# Substitutions in a minibinder against valine--tRNA ligase

The target is valine--tRNA ligase from Holdemanella, possibly a single domain of it.

Target sequence: MTNHELAMDALIDLEEEKGKLEKEIARLENEIKRCSGMLKNPGFVNKAPEAKVNAEKEKLASYTEKLEMTKTQLDNILKKLG

Starting binder sequence: SEEERERLAMIRKLRRIIKNIEDGLKAAKKRLAKLKRELKAAEAAGADPAEIERLKRDIARTKLRMKASRKNKKMLKAFKRELEAQ

Folding the sequences together gives this model.
């Protein structure tokens, strides 16, 4: 392969990885919205077993942490794309 | 031939990637507009400085993604045209 073709292959690979990270961010944002909505619903918070409410709180924290890690990974890809 | 098959496969891959970049740019424009509205609302409401900084960080990230996407789309379209001309 020429140097030009090698550079294009590298760019293509980075764009594919960027796309995967963008899809994961969208998925995590949707999950966070769902968890947050449940935790703001008095019907759920006041009537569901405490264990279920706590499980949703833990999911929200986990998804939020994963979202920040995934955004950091995207930032690193963006630095390589420049 | 194997060379012709590989060239055509790369053209198809580039078409897909360019389409994905275009779709991502449309989504990024919508997200950027939403984030700017949220930032203005948070500033007007006197929201927690940490929330304001998070919104500013997300805006900067979105702008960087759009800038890189526009540059990369241009390069990949030029490469695709080169392959199509062979």
């Amino acid at each position: 392969m020429t140097n030009h073709e090698l550079a294009m292959d590298a760019l293509i690979d980075l764009e594919e990885e960027k796309g995967k990270l963008e899809k994961e961010i969208a998925r995590l944002e949707n999950e966070i919205k769902r968890c947050s909505g449940m935790l703001k619903n008095p019907g759920f918070v006041n009537k569901a077993p405490e264990a279920k409410v706590n499980a949703e709180k833990e999911k929200l924290a986990s998804y939020t942490e994963k979202l920040e890690m995934t955004k950091t990974q995207l930032d690193n890809i963006l630095k390589k794309l420049g | 031939s194997e060379e012709e098959r590989e060239r055509l496969a790369m053209i198809r891959k580039l078409r897909r990637i360019i389409k994905n970049i275009e779709d991502g740019l449309k989504a990024a424009k919508k997200r950027l507009a939403k984030l700017k509205r949220e930032l203005k609302a948070a500033e007007a409401a006197g929201a927690d400085p940490a929330e304001i900084e998070r919104l500013k960080r997300d805006i900067a990230r979105t702008k960087l993604r759009m800038k890189a996407s526009r540059k990369n789309k241009k390069m990949l379209k030029a490469f695709k045209r080169e392959l199509e001309a062979q």

All structures and outcomes below come from a structural model, so they are plausible predictions that no measurement has checked.

## 1. N72L+E82T

N72L+E82T is a poorer predicted binder than the start, which remains the working design. On binder helix 2, N72 hydrogen-bonds to target E15, and E82 to target H4. The mutant cannot be placed reliably. Leucine cannot make asparagine's side-chain hydrogen bond, but either substitution could be responsible.

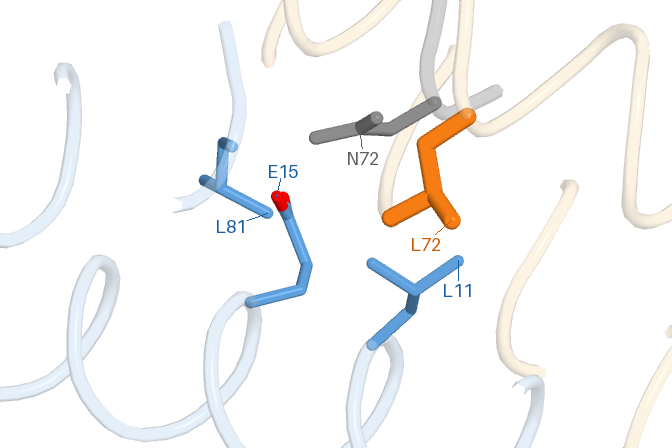
N72L beside target L11, E15 and L81, with the old side chain gray, the new one orange and target residues blue. Here and below, any dashes link polar atoms that lie close in one sampled model; the text follows the consensus of the predictions, so the two can differ.

## 2. D58Q+F79Y

D58Q+F79Y ranks far higher and becomes the working design. On helix 2, Y79 keeps phenylalanine's contacts with target H4 and M8 and also reaches I12. Binder position 58 gives up its salt bridge to target K71, while binder R65 gains one to target D75. Broader aromatic packing may help, though neither substitution is tested alone.

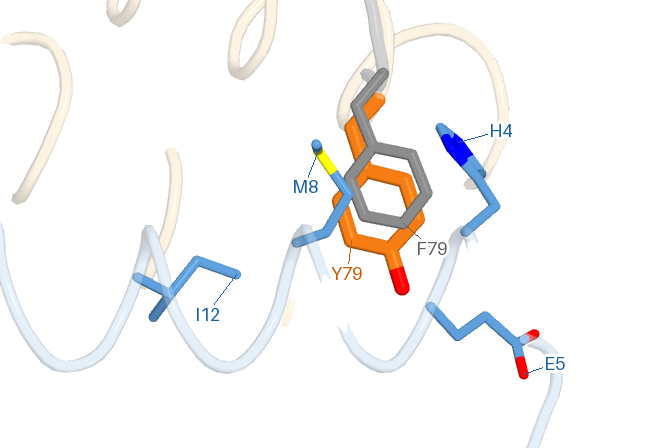
F79Y with target H4, E5, M8 and I12.

## 3. R16Y+M75W

R16Y+M75W is probably a poorer predicted binder and is set aside. On helix 1, R16 only grazes target E16, whereas Y16 hydrogen-bonds to target K23. On helix 2, W75 retains methionine's contact with target L11 and adds M8. These gains do not explain the likely decline.

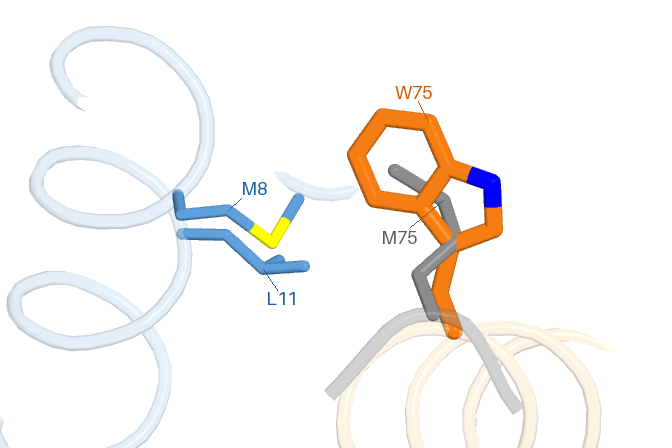
M75W beside target M8 and L11.

## 4. M10Y+K13H+I17F

With M10Y+K13H+I17F, the modelled interface deteriorates sharply, and the working design stands. The original helix 1 residues all lie against target I12, and K13 also pairs with target E16. No dependable pose emerges for the mutant; the new rings may crowd this patch.

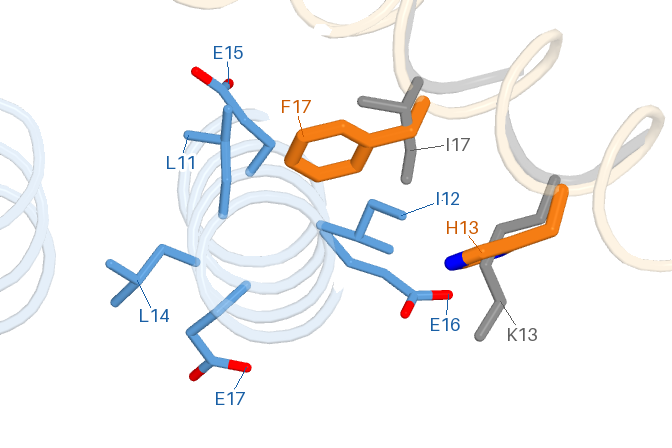
I17F and K13H laid onto the earlier pose, near target I12, E15 and E16.

## 5. K13E+Y79L

K13E+Y79L ranks lower and is dropped. The binder docks differently: E13 forms a salt bridge with target R34, and L79 meets target G43, F44 and K47. Reversing the charge that paired with target E16, or removing the ring that covered target H4 and M8, could disfavor the original pose.

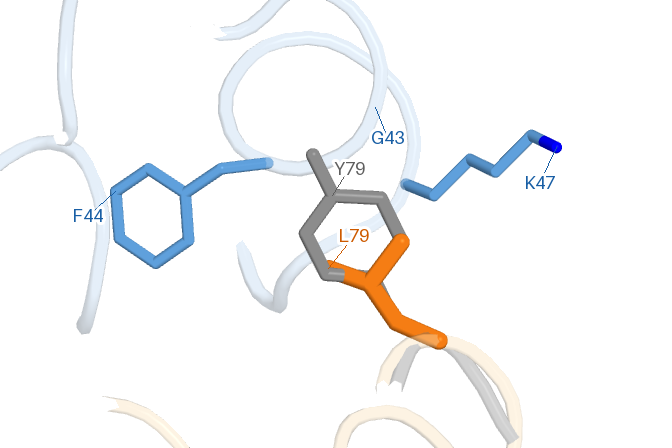
Y79L near target G43, F44 and K47, with the old binder laid onto the new pose.

## 6. I17V+K34R

I17V+K34R is a better predicted binder, and both helix 1 substitutions carry forward. The smaller V17 still touches target E15 and E16, but it and binder M10 lose contact with target I12. Neither lysine nor arginine at 34 engages the target steadily here. The contacts leave the improvement unexplained.

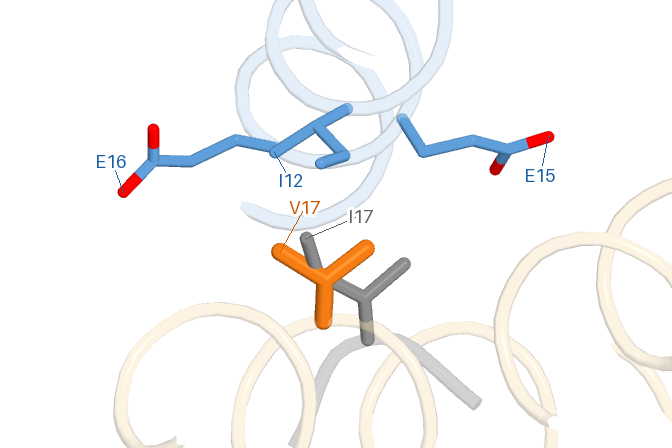
I17V with target I12, E15 and E16.

## 7. Q58D+R65L+M75K

The modelled interface improves with Q58D+R65L+M75K, the new working design. On helix 2, L65 gives up arginine's salt bridge to target D75 but adds target K18 and L74 to the contact with L78, plausibly a good match for those nonpolar leucines. Binder D58 regains target K71, and K75 rests against target L11.

On helix 1, R31 and R34 now pair with target E29, while binder K13 loses its salt bridges. No single substitution can take the credit.

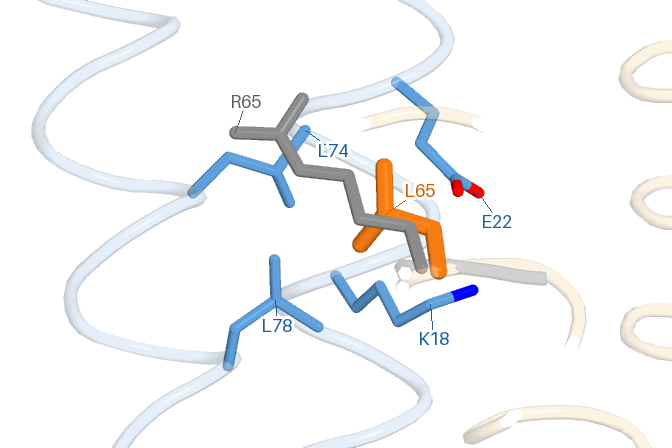
R65L near target K18, E22, L74 and L78, with the old binder laid onto the new pose.

## 8. D58E+L65E

D58E+L65E ranks far lower and is not kept. Despite its unchanged charge, E58 loses the salt bridge to target K71. Binder E65 touches only target L78, and the bridges to target E29 disappear. A carboxylate may be costly beside the target's leucines and acidic E22.

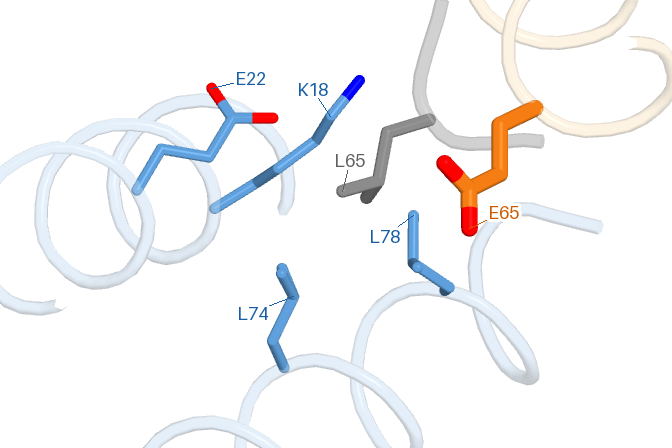
L65E with target K18, E22, L74 and L78.

## 9. V17H+S69D

V17H+S69D is a poorer predicted binder, so the working design stays. H17 gains contact with target I12 and a hydrogen bond to target E16. On helix 2, D69 turns serine's hydrogen bond with target K18 into a salt bridge, but sits near target E15 and E22. Repulsion from these acids may outweigh the new attraction.

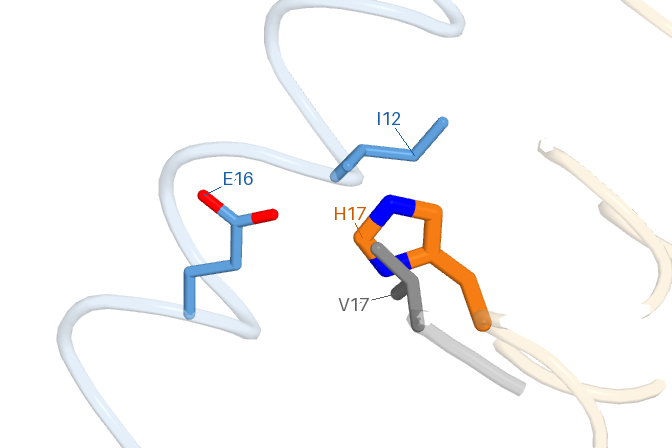
V17H beside target I12 and E16.

## 10. L65F+A68V

L65F+A68V ranks higher and becomes the working design. F65 keeps leucine's contacts with target K18, L74 and L78 and extends to E22. One helical turn along, A68 only skimmed the surface, whereas V68 settles against target K18, L78 and L81. Together, the larger nonpolar side chains seem to fill the space between the target helices more fully.

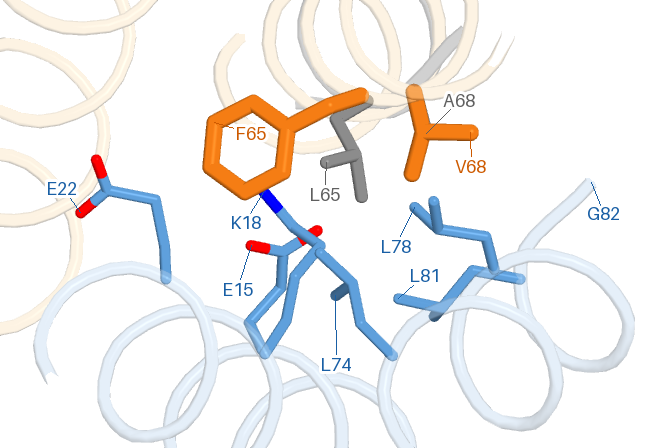
L65F and A68V with target K18, E22, L74, L78 and L81.

## 11. R16K+F65N

R16K+F65N ranks about level and is not adopted. K16 loses arginine's salt bridge to target E16. Binder N65 still touches target L78 and hydrogen-bonds to K18 and E22. These bonds may offset the lost ring packing, suggesting that position 65 can accept a neutral polar residue.

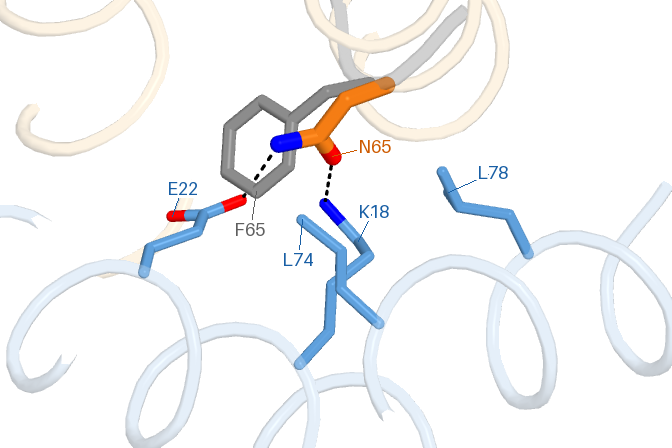
F65N with target K18, E22, L74 and L78.

## 12. R61W+N72K

The modelled interface deteriorates with R61W+N72K, and neither helix 2 substitution is retained. W61 lies against target L74 and L78, but offers target D75 a hydrogen bond in place of arginine's salt bridge. Binder K72 bonds to the backbone of target L81, abandoning asparagine's partner, target E15. Either exchange could be unfavorable.

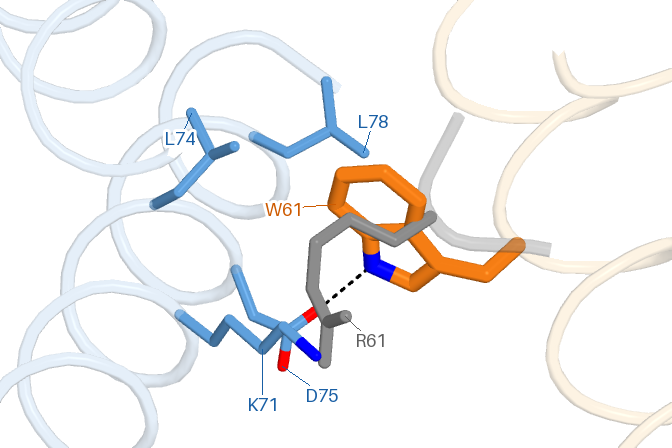
R61W with target K71, L74, D75 and L78.

## 13. R31K+E82R

R31K+E82R is a comparable predicted binder, leaving the working design in place. K31 keeps the salt bridge to target E22 but loses that to E29. Binder R82 hydrogen-bonds to target H4 just as glutamate did, so the sign of its charge appears to matter little.

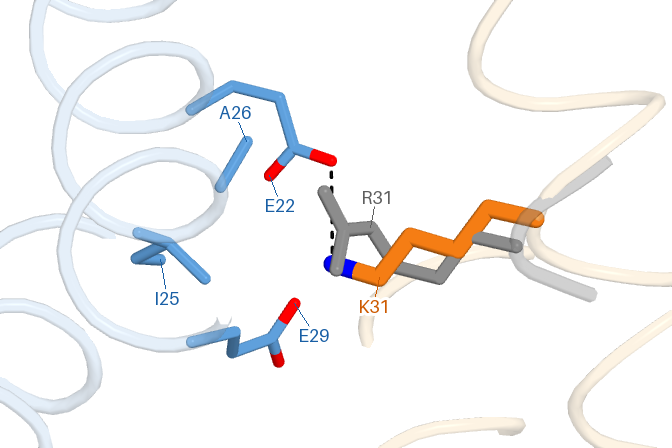
R31K with target E22, I25, A26 and E29.

## 14. M10Y+V17Y

M10Y+V17Y ranks lower and is discarded. Binder position 10 moves from target I12 to M8 and D9, and the tyrosines hydrogen-bond to target D9 and E16, respectively. However, binder L14 loses target I12, R16 loses target E16, and F65 loses target L78. Bulk on helix 1 may gain local contacts at the expense of the wider fit.

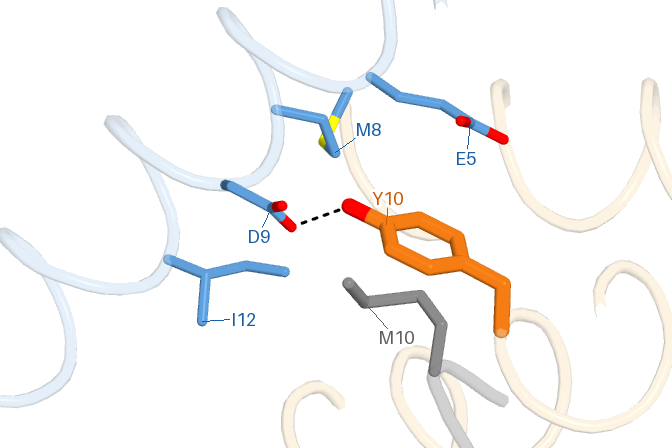
M10Y with target E5, M8, D9 and I12.

## 15. R57K+R61K

R57K+R61K is a poorer predicted binder and is not carried forward. Binder position 57 makes no lasting contact either way. K61 preserves the salt bridge to target D75 but loses arginine's packing against target K71 and L74, hinting that shape matters here as well as charge.

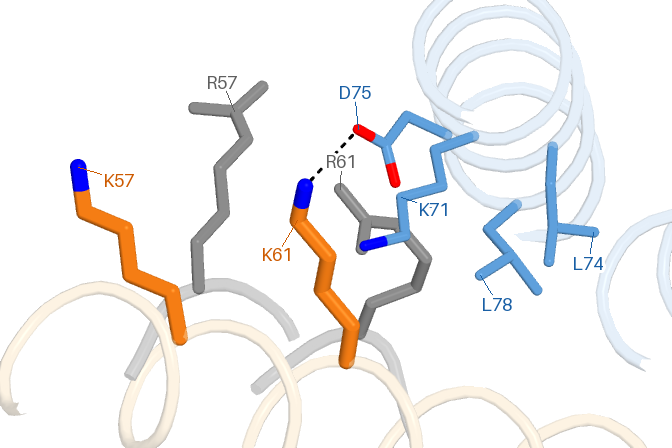
R61K and R57K with target K71, L74, D75 and L78.

## 16. R34P+D58S+R61Y

With R34P+D58S+R61Y, the modelled interface deteriorates greatly, and the working design is unchanged. These positions lose their salt bridges to target E29, K71 and D75, respectively, although Y61 touches target D75 and L78. Proline may also distort helix 1, since it cannot donate a backbone hydrogen bond.

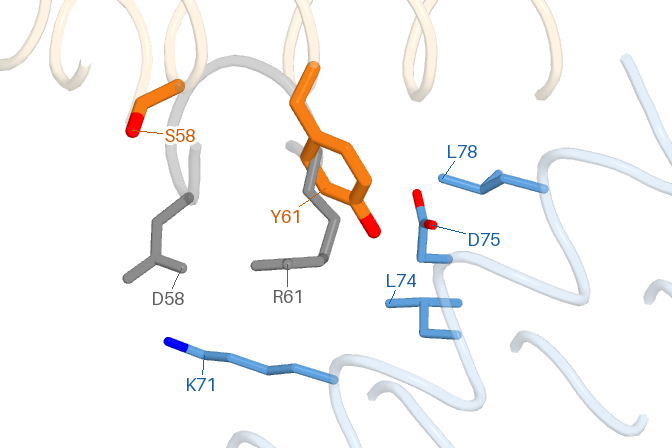
R61Y and D58S with target K71, L74, D75 and L78.

## 17. R61W+N72V

R61W+N72V ranks far lower and is rejected. In an altered pose, W61 meets target E24, K66 and M69, while V72 meets target L14, E17 and I77. Losing the polar links to target D75 and E15 may let the binder shift. Mutant 12 shares W61 and declines less, suggesting that valine suits position 72 less than lysine does.

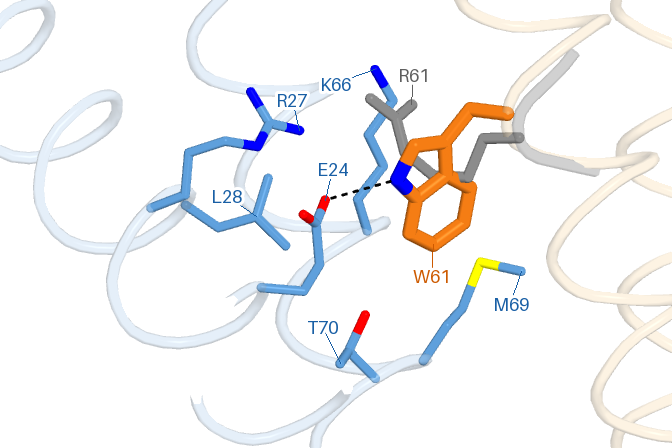
R61W near target E24, K66 and M69, with the old binder laid onto the new pose.

## 18. R31Y+F65E

R31Y+F65E is a much poorer predicted binder and is also dropped. The pose changes again: Y31 touches target M69, where arginine had bridged target E22 and E29, and binder E65 has no stable partner. As in mutant 8, glutamate may fit poorly at 65, though its effect is not isolated.

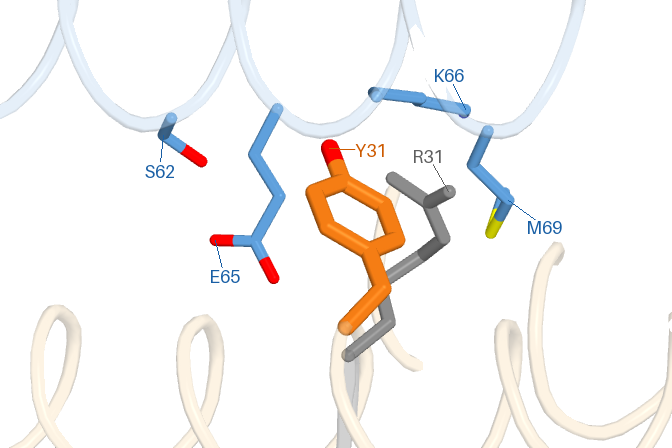
R31Y near target S62, E65, K66 and M69, with the old binder laid onto the new pose.

## What the target wants from a binder

The best design is mutant 10, which ranks far higher than the start and differs from it by I17V+K34R+R65F+A68V+M75K+F79Y.

Final sequence: SEEERERLAMIRKLRRVIKNIEDGLKAAKKRLARLKRELKAAEAAGADPAEIERLKRDIARTKLFMKVSRKNKKKLKAYKRELEAQ

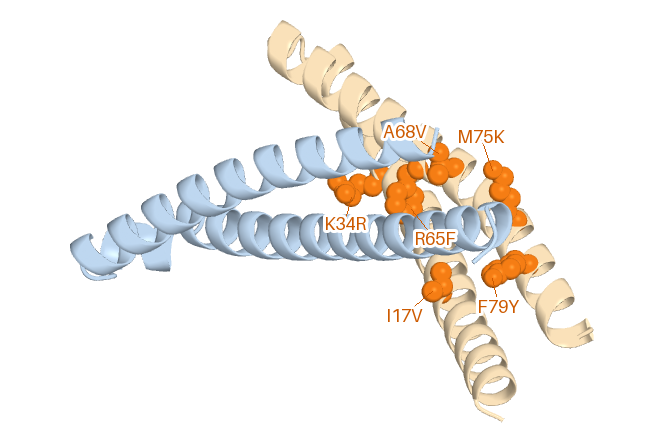
The final complex, with the target pale blue, the binder pale orange and side chains that differ from the start as orange spheres.

On binder helix 2, the predictions favor nonpolar F65 and V68 against the target surface around K18 and L78, with asparagine apparently tolerated at 65. They also favor arginine at 61 for target L74 and D75, neutral hydrogen-bonding S69 and N72 for target K18 and E15, and aromatic Y79 over target H4 and M8. Binder position 82 seems to accept either charge, and the value of D58's salt bridge is unresolved.

On helix 1, they favor non-aromatic side chains at 10, 13 and 17 around target I12 and E16, and positive charges at 31 and 34 facing target E22 and E29.

The predictions argue against acids at binder positions 13, 65 and 69, proline at 34, and replacing R61 or N72. Because every mutant combines substitutions, each of these preferences is an inference.